# Editing a minibinder against a DUF86 domain-containing protein

The starting design was a helical minibinder of 63 residues that laid its first two helices against a DUF86 domain-containing protein from Campylobacterales.

Target sequence: MSDLRDAERVQTIIEKINLILEIVDESDGIVAALSDTKLKRPAILMHLVAMAEQFEKLKNDAAFTILTHFDREDLKGSYDIRNFIAHDYEGINLPIIEMVIREKLPHIRLCAIEALKVTENQPAI

Starting design: MDEDQNQKVFELFLDYARGIVEKSKETGEDLIPEAKRTRDMMLAKYGDGLSDEQREEILAVFN

Predicted complex (target, then binder):
Amino acid sequence: MSDLRDAERVQTIIEKINLILEIVDESDGIVAALSDTKLKRPAILMHLVAMAEQFEKLKNDAAFTILTHFDREDLKGSYDIRNFIAHDYEGINLPIIEMVIREKLPHIRLCAIEALKVTENQPAI
Amino acid sequence: MDEDQNQKVFELFLDYARGIVEKSKETGEDLIPEAKRTRDMMLAKYGDGLSDEQREEILAVFN
Repeated sequence: MSDLRDAERVQTIIEKINLILEIVDESDGIVAALSDTKLKRPAILMHLVAMAEQFEKLKNDAAFTILTHFDREDLKGSYDIRNFIAHDYEGINLPIIEMVIREKLPHIRLCAIEALKVTENQPAI
Repeated sequence: MDEDQNQKVFELFLDYARGIVEKSKETGEDLIPEAKRTRDMMLAKYGDGLSDEQREEILAVFN
């Protein structure tokens, strides 16, 4: 078990969320950001995919000490969002993406920050 | 099995990368290093489903 690798994954989750929120903050809200098909929409979707990949890697590593910091519904949603985006990119359901950004990402970010504190306090044995 | 998903993520990445290249040229802001880190993460996960030609397209997008 490698706590450094798991800590890097949590840091990446935080980074990707911050990038999405920054794009939204540069825009006139989430709907405006998602309406920009040339840059902001692809960037937001790519960051969501990258975030979901980190959760999948944590799950595959059985990083339960980290994963218990997150709501079960949010973990299930993160595992599903990558498949949703990858399957339906051309016909993506933007209201679902807006709900994720508005309702889920701020809380997930806080949970990730708390999980990172635990990771930093548990050196590899 | 997941080959269609790999192709969709490949297409998403190219859209993202083209946007980053255009914005970097427009603003002069150096956005390419982060995009290359994202490329490397994506290739590590999805690259096995890409042809050599598709991999070359990904590498050339930042030229």

Every structure here was predicted, and every binding outcome was computed from those models rather than measured.

On helix 1, binder Leu12, Phe13 and Tyr16 covered a largely nonpolar patch around target Pro42 and Met46, while binder Gln5, Lys8, Glu11 and Asp15 faced the target stretch from Ala86 to Glu90. On helix 2, binder Thr38 and Met42 also met target Met46, and binder Lys45 and Tyr46 reached target Glu53. This design was the first running best.

## Step 1: Gln5Asn

With Gln5Asn, recognition of the target was predicted to continue essentially unaltered. Binder Gln5 had rested against target Ala86 and His87 and hydrogen-bonded to His87, whereas the shorter asparagine reached only Ala86. Elsewhere, binder Glu22 gained a salt bridge to target Lys38. The lost bond may have mattered little or been offset, and the edit was not kept.

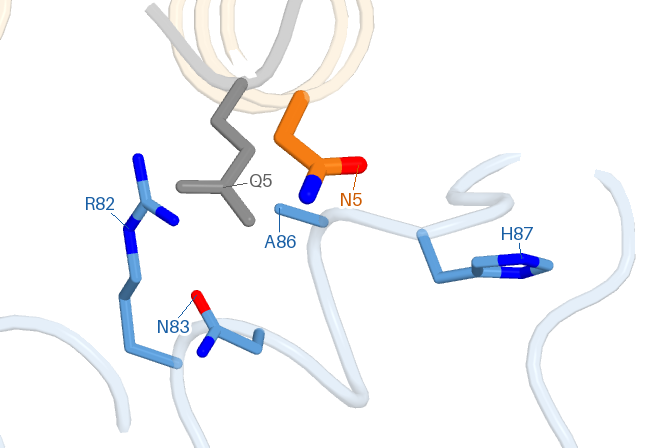
Gln5Asn near target Arg82, Asn83, Ala86 and His87, with the old side chain gray, the new one orange and target residues blue. Here and below, any dashes link polar atoms that lie close in one sampled model; the text counts only contacts that most of the models share.

## Step 2: Thr38Val and Met42Phe

Thr38Val with Met42Phe — computed call: worse. Both original residues had touched target Met46, and binder Thr38 had hydrogen-bonded to target Lys16. The variant could not be placed reliably. Valine lacks threonine's hydroxyl and phenylalanine is bulkier and stiffer than methionine, so either edit could have been responsible.

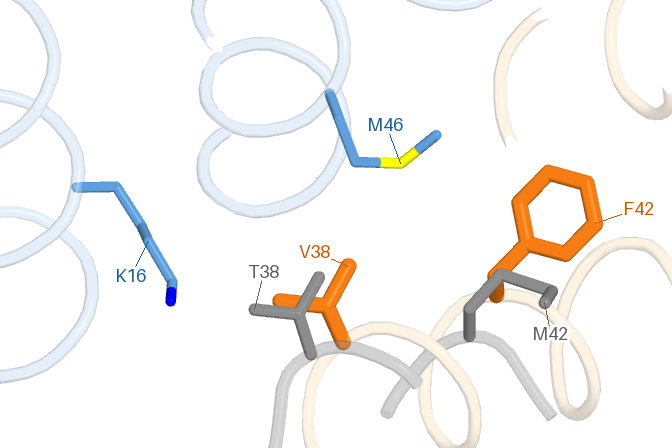
Thr38Val and Met42Phe beside target Lys16 and Met46.

## Step 3: Lys8Phe and Met41Lys

Predicted binding under Lys8Phe and Met41Lys was severely impaired. Binder Lys8 had lain against target Ala86, and binder Met41 against target Ala50. No dependable pose emerged afterwards. A charge facing the small, nonpolar Ala50 may have been costly, but its effect could not be separated from that of the new ring.

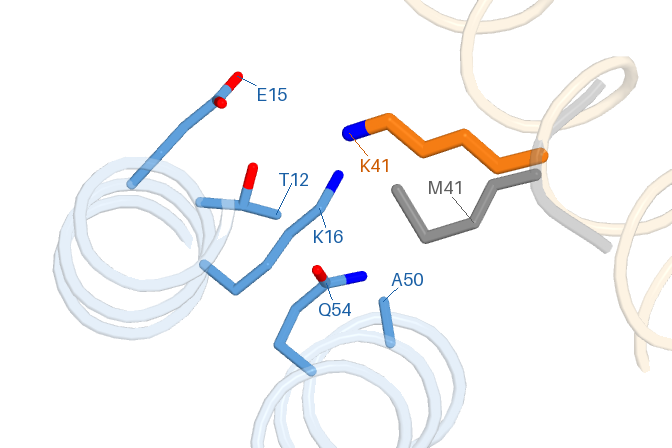
Met41Lys, overlaid on the earlier pose, with target Thr12, Glu15, Lys16, Ala50 and Gln54.

## Step 4: Leu12Met

With Leu12Met, recognition of the target was expected to deteriorate. Binder Leu12 had nestled among target Pro42, Leu45, Met46 and Tyr89, and the variant's placement was uncertain. Since methionine is also hydrophobic, this site probably favored the compact, branched shape of leucine over a longer, more flexible chain.

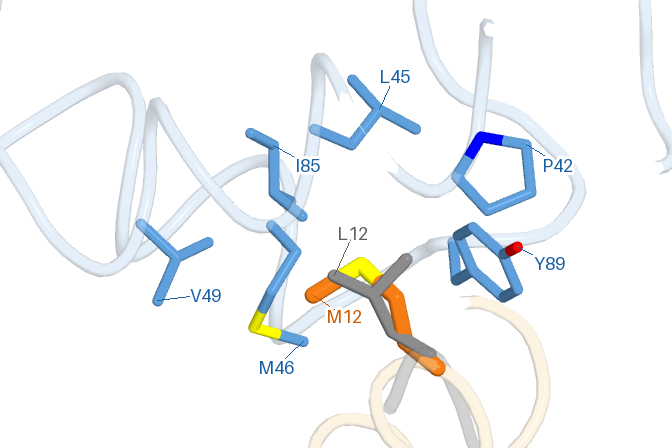
Leu12Met among target Pro42, Leu45, Met46, Val49, Ile85 and Tyr89.

## Step 5: Gln5Leu and Leu12Met

Gln5Leu with Leu12Met — predicted call: far worse. The pair altered the same hydrophobic contact and removed the amide that had bonded to target His87, leaving no trustworthy pose. The drop exceeded that of Leu12Met alone, suggesting that leucine at binder position 5 added a cost, at least in this combination.

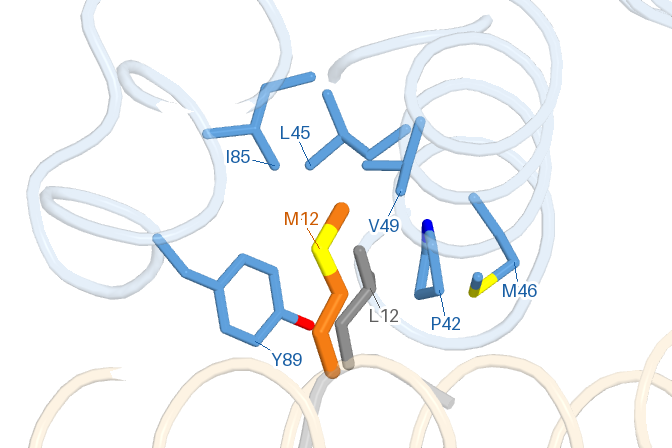
Leu12Met, overlaid on the earlier pose, with target Pro42, Leu45, Met46 and Tyr89.

## Step 6: Tyr46Leu

Modelled binding under Tyr46Leu was impaired. Binder Tyr46, on helix 2, had leaned on target Glu53 and hydrogen-bonded to it. The variant's contacts could not be read with confidence, but leucine is shorter and has no hydroxyl to offer a carboxylate, which may explain the loss. The starting design remained the running best.

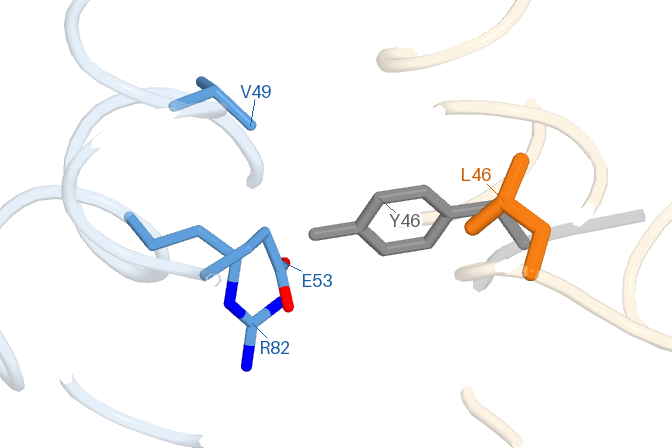
Tyr46Leu, overlaid on the earlier pose, with target Val49, Glu53 and Arg82.

## Step 7: Lys8His and Ala60Ser

With Lys8His and Ala60Ser, recognition of the target was predicted to improve. Where binder Lys8 had touched only target Ala86, histidine also met His87 and hydrogen-bonded to its backbone. Binder position 60, on helix 3, made no lasting target contact before or after, and binder Ile20 loosened from target Leu39. The contacts pointed to the histidine, whose ring can both pack and hydrogen-bond, though neither edit was tested alone. Both were carried forward.

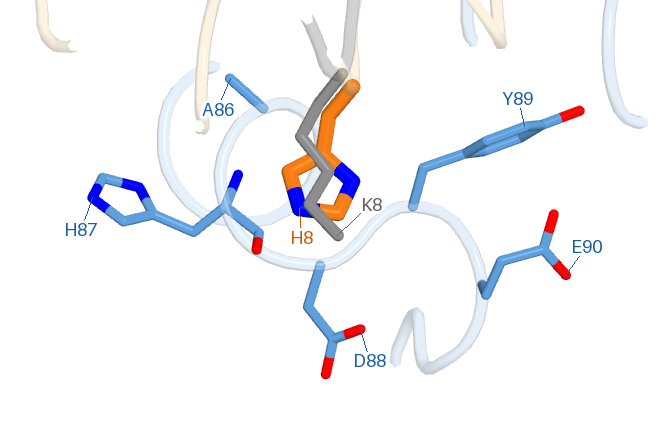
Lys8His beside target Ala86, His87, Asp88, Tyr89 and Glu90.

## Step 8: His8Tyr and Met41Leu

His8Tyr with Met41Leu — computed call: far worse. The edits replaced the ring bonded to the backbone of target His87 and the flexible helix 2 side chain near target Ala50, and the model settled on no convincing arrangement. Tyrosine may have been too large, or leucine the wrong shape; the pairing left this open.

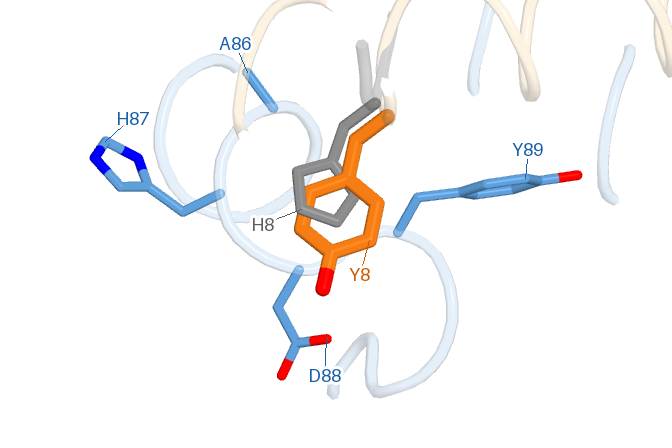
His8Tyr, overlaid on the earlier pose, with target Ala86, His87, Asp88 and Tyr89.

## Step 9: Asp15Ser

Predicted binding under Asp15Ser was impaired. Binder Asp15 had touched target Pro42 and Tyr89 and hydrogen-bonded to the tyrosine, while serine kept only the Pro42 contact. Binder His8 gained contact with target Tyr89, and the like-charge pairings with target Glu90 disappeared, but these changes apparently did not make up for the lost bond.

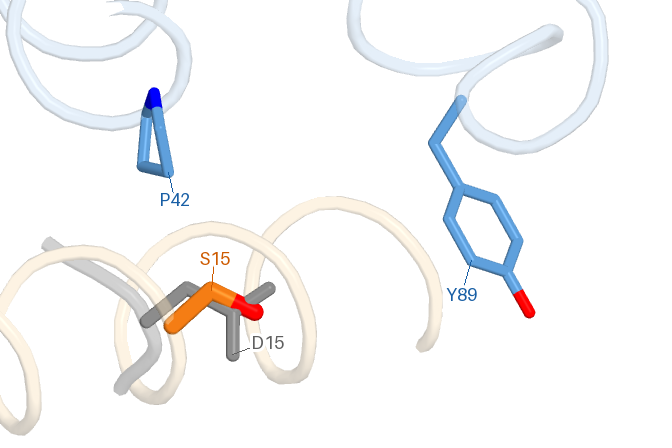
Asp15Ser beside target Pro42 and Tyr89.

## Step 10: Ile20Gln

With Ile20Gln, recognition of the target was predicted to improve greatly. Binder Ile20, on helix 1, had only grazed target Leu39, and glutamine just brushed Leu39 and Ala43. Farther away, binder His8 gained contact with target Asp88 and Tyr89, while binder Gln5 lost its contact with target His87. The local contacts did not explain so large a gain, though a polar residue here may have let the helix seat better. The edit joined the running best.

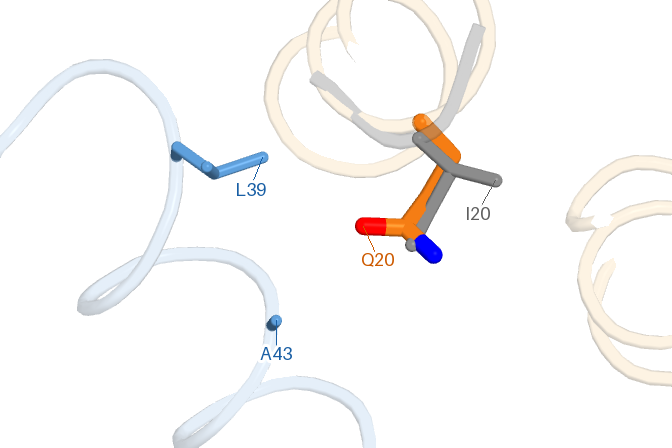
Ile20Gln near target Leu39 and Ala43.

## Step 11: Gly19Asp

Gly19Asp — modelled call: far worse. Binder Gly19 had skimmed target Lys38 and Leu39. With aspartate, the binder adopted a different pose, in which the new side chain lay at the fringe of target Lys76. Having no side chain at this position may have been what let helix 1 sit close to the target loop.

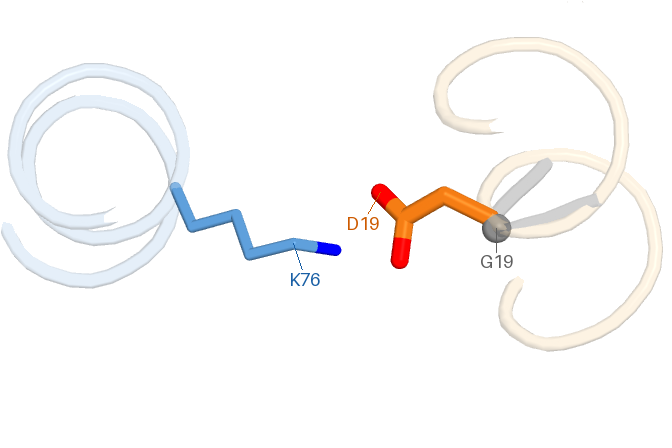
Gly19Asp near target Lys76, with the earlier binder overlaid on the variant's pose.

## Step 12: Gln5Met

Computed binding under Gln5Met was preserved. Binder Gln5 by now touched only target Ala86, and methionine reached His87 as well. The added contact brought no clear benefit, consistent with a position at the rim of the interface, and glutamine stayed.

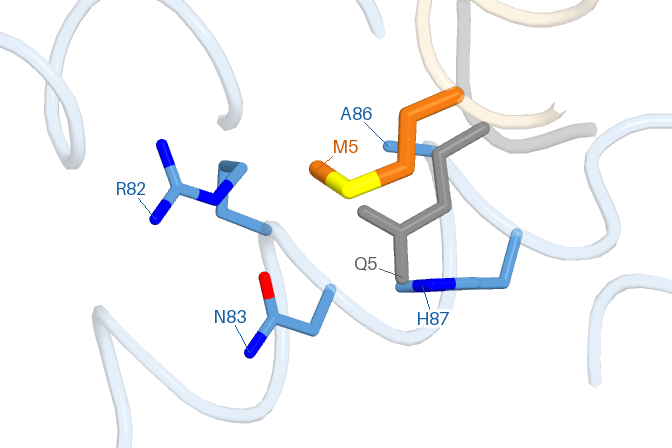
Gln5Met near target Arg82, Asn83, Ala86 and His87.

## Step 13: Tyr16Trp

With Tyr16Trp, recognition of the target was expected to deteriorate sharply. Binder Tyr16 had fitted against target Pro42, Ala43, Met46 and His47. The variant docked differently, with tryptophan against target Lys59 and Phe64. The original site probably could not accommodate the larger ring system.

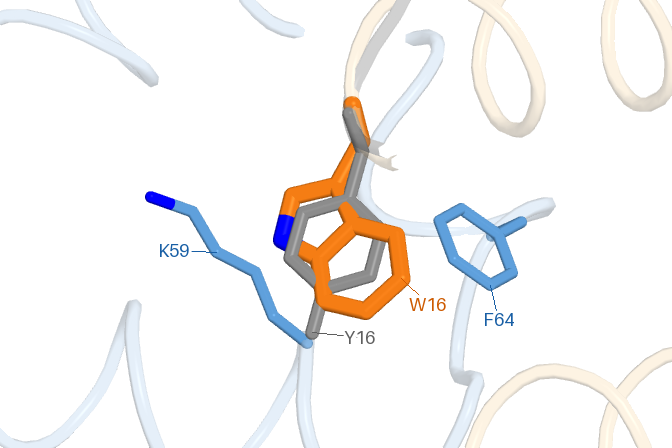
Tyr16Trp near target Lys59 and Phe64, with the earlier binder overlaid on the variant's pose.

## Step 14: Asp15Leu

Asp15Leu — predicted call: worse. Leucine still touched target Pro42 and Tyr89 but could not hydrogen-bond to the tyrosine. Binder Leu12 also lost contact with target Tyr89, binder Met41 traded target Glu53 for Thr12, and binder His8 gained a bond to the backbone of target Ala86. Together with the serine variant, this suggested that aspartate's bond to Tyr89 mattered beyond simply filling space.

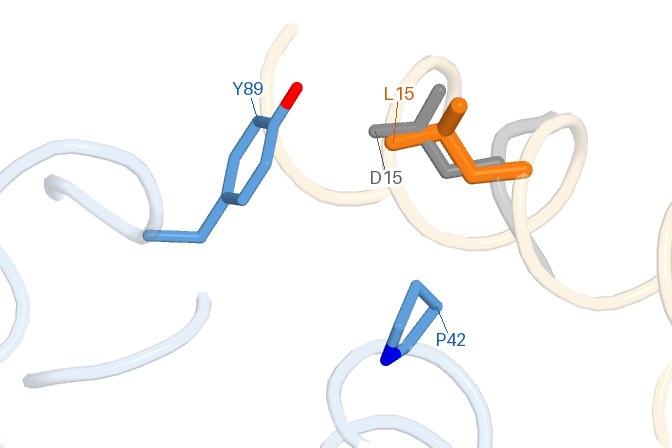
Asp15Leu beside target Pro42 and Tyr89.

## Step 15: Glu11Arg

Predicted binding under Glu11Arg was improved. Binder Glu11 had rested on target Tyr89 with its negative charge close to target Glu90. Arginine kept the tyrosine contact and formed a salt bridge with Glu90, to which binder His8 also gained a hydrogen bond. Turning repulsion into attraction was the likely benefit, and the edit was carried forward.

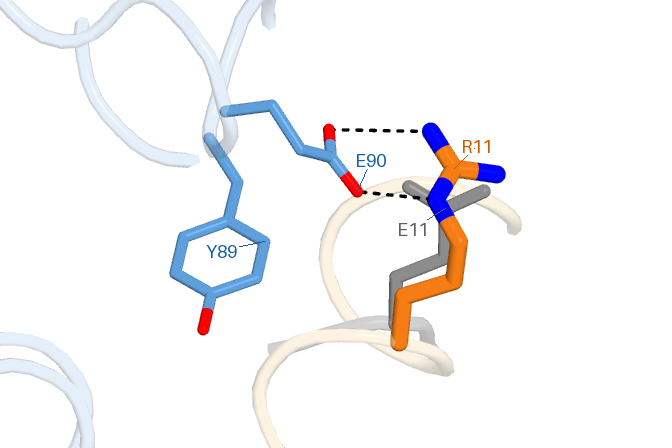
Glu11Arg beside target Tyr89 and Glu90.

## Step 16: Lys45Met

With Lys45Met, recognition of the target was predicted to deteriorate severely. Binder Lys45 had lain along target Glu53 and formed salt bridges with Glu53 and Glu56, despite the nearby positive charge of target Arg82. The variant had no reliable placement. Methionine is similar in length but neutral, which pointed to the charge as the important feature.

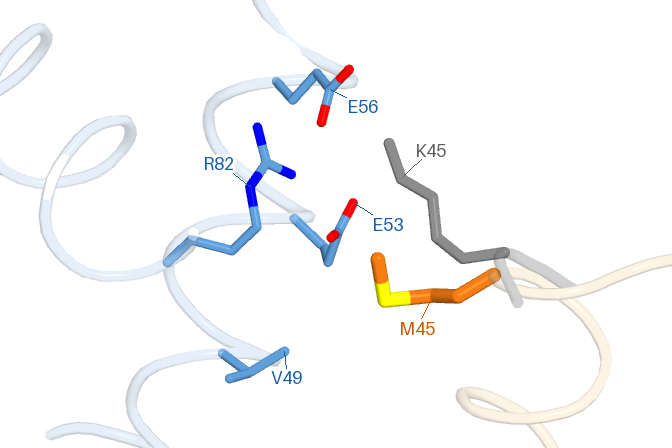
Lys45Met, overlaid on the earlier pose, with target Val49, Glu53, Glu56 and Arg82.

## Step 17: Lys45Arg

Lys45Arg — computed call: no real difference. Arginine reproduced the salt bridges to target Glu53 and Glu56 and likewise sat near target Arg82. Either long, positive side chain seemed to suit this acidic patch, and lysine was retained.

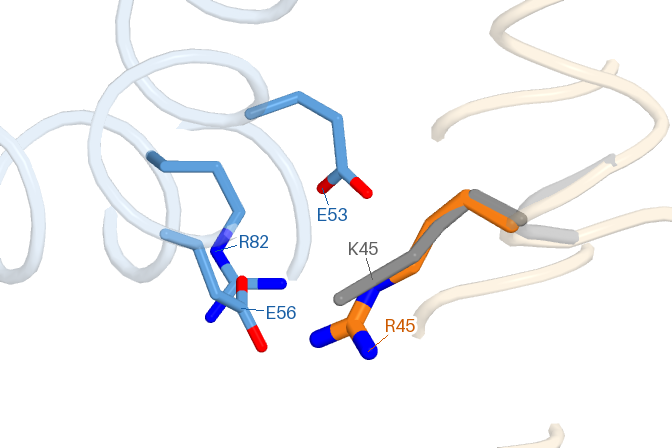
Lys45Arg beside target Glu53, Glu56 and Arg82.

## Step 18: Tyr16Arg

Modelled binding under Tyr16Arg was greatly impaired. The ring that had covered target Pro42, Ala43, Met46 and His47 was gone, and the binder's position became uncertain. A flexible, charged side chain was presumably a poor match for this mostly nonpolar surface.

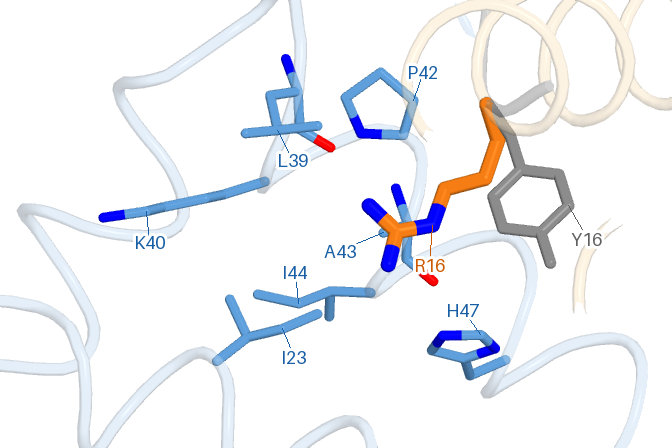
Tyr16Arg, overlaid on the earlier pose, with target Leu39, Pro42, Ala43 and His47.

## Step 19: Tyr46Asp

With Tyr46Asp, recognition of the target was expected to deteriorate steeply. Aspartate replaced the hydrogen bond to target Glu53 with a neighbouring like charge. Binder Arg11 also lost contact with target Tyr89, as did binder Met41 with target Glu53. A new salt bridge from the aspartate to target Arg82 evidently did not compensate. As with leucine, the result suggested a need for a hydrogen-bond donor facing Glu53.

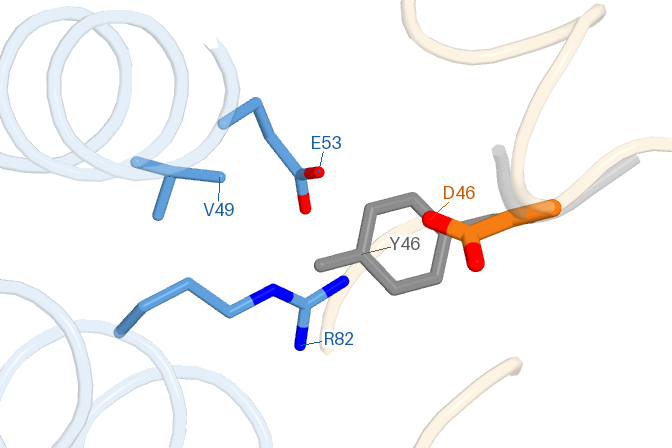
Tyr46Asp beside target Val49, Glu53 and Arg82.

## The design with Lys8His, Glu11Arg, Ile20Gln and Ala60Ser

The best design overall was the variant from step 15, which was predicted to bind far better than the start and had a confidently modelled interface.

Final sequence: MDEDQNQHVFRLFLDYARGQVEKSKETGEDLIPEAKRTRDMMLAKYGDGLSDEQREEILSVFN

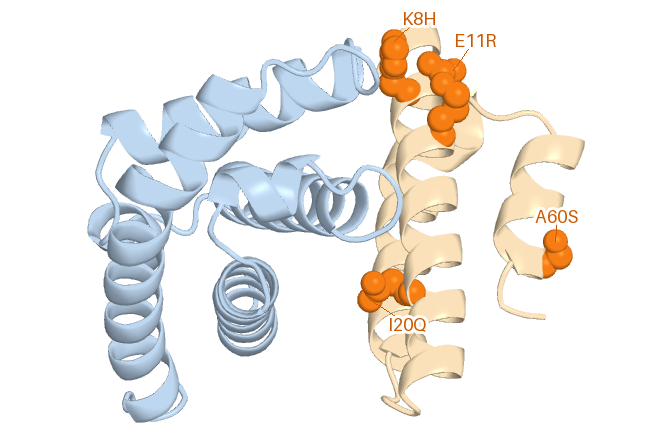
The whole final complex, with the target pale blue, the binder pale orange and side chains that differ from the start as orange spheres.

## What this target wants from a binder

The predictions favored a closely fitted nonpolar centre, with binder Leu12 and Tyr16 on the patch around target Pro42 and Met46. Polar partners flanked it. Toward the target loop, the preferred binder residues were Asp15, bonding to target Tyr89, and Arg11, pairing with target Glu90. Binder His8 followed the backbone there, although its contribution was never isolated. On helix 2, the models favored lysine or arginine at position 45 for target Glu53 and Glu56, and tyrosine at 46 to bond with Glu53. At the binder's edges, they preferred glycine at 19 and glutamine at 20, while position 5 accepted glutamine, asparagine or methionine.

The changes to avoid in the binder, by these predictions, were methionine at 12, a bulkier or charged residue at 16, aspartate at 19, loss of the hydrogen bonds at 15 and 46, and loss of the charge at 45. Acidic side chains at binder positions 11 and 46, where they faced target glutamates, were also disfavored.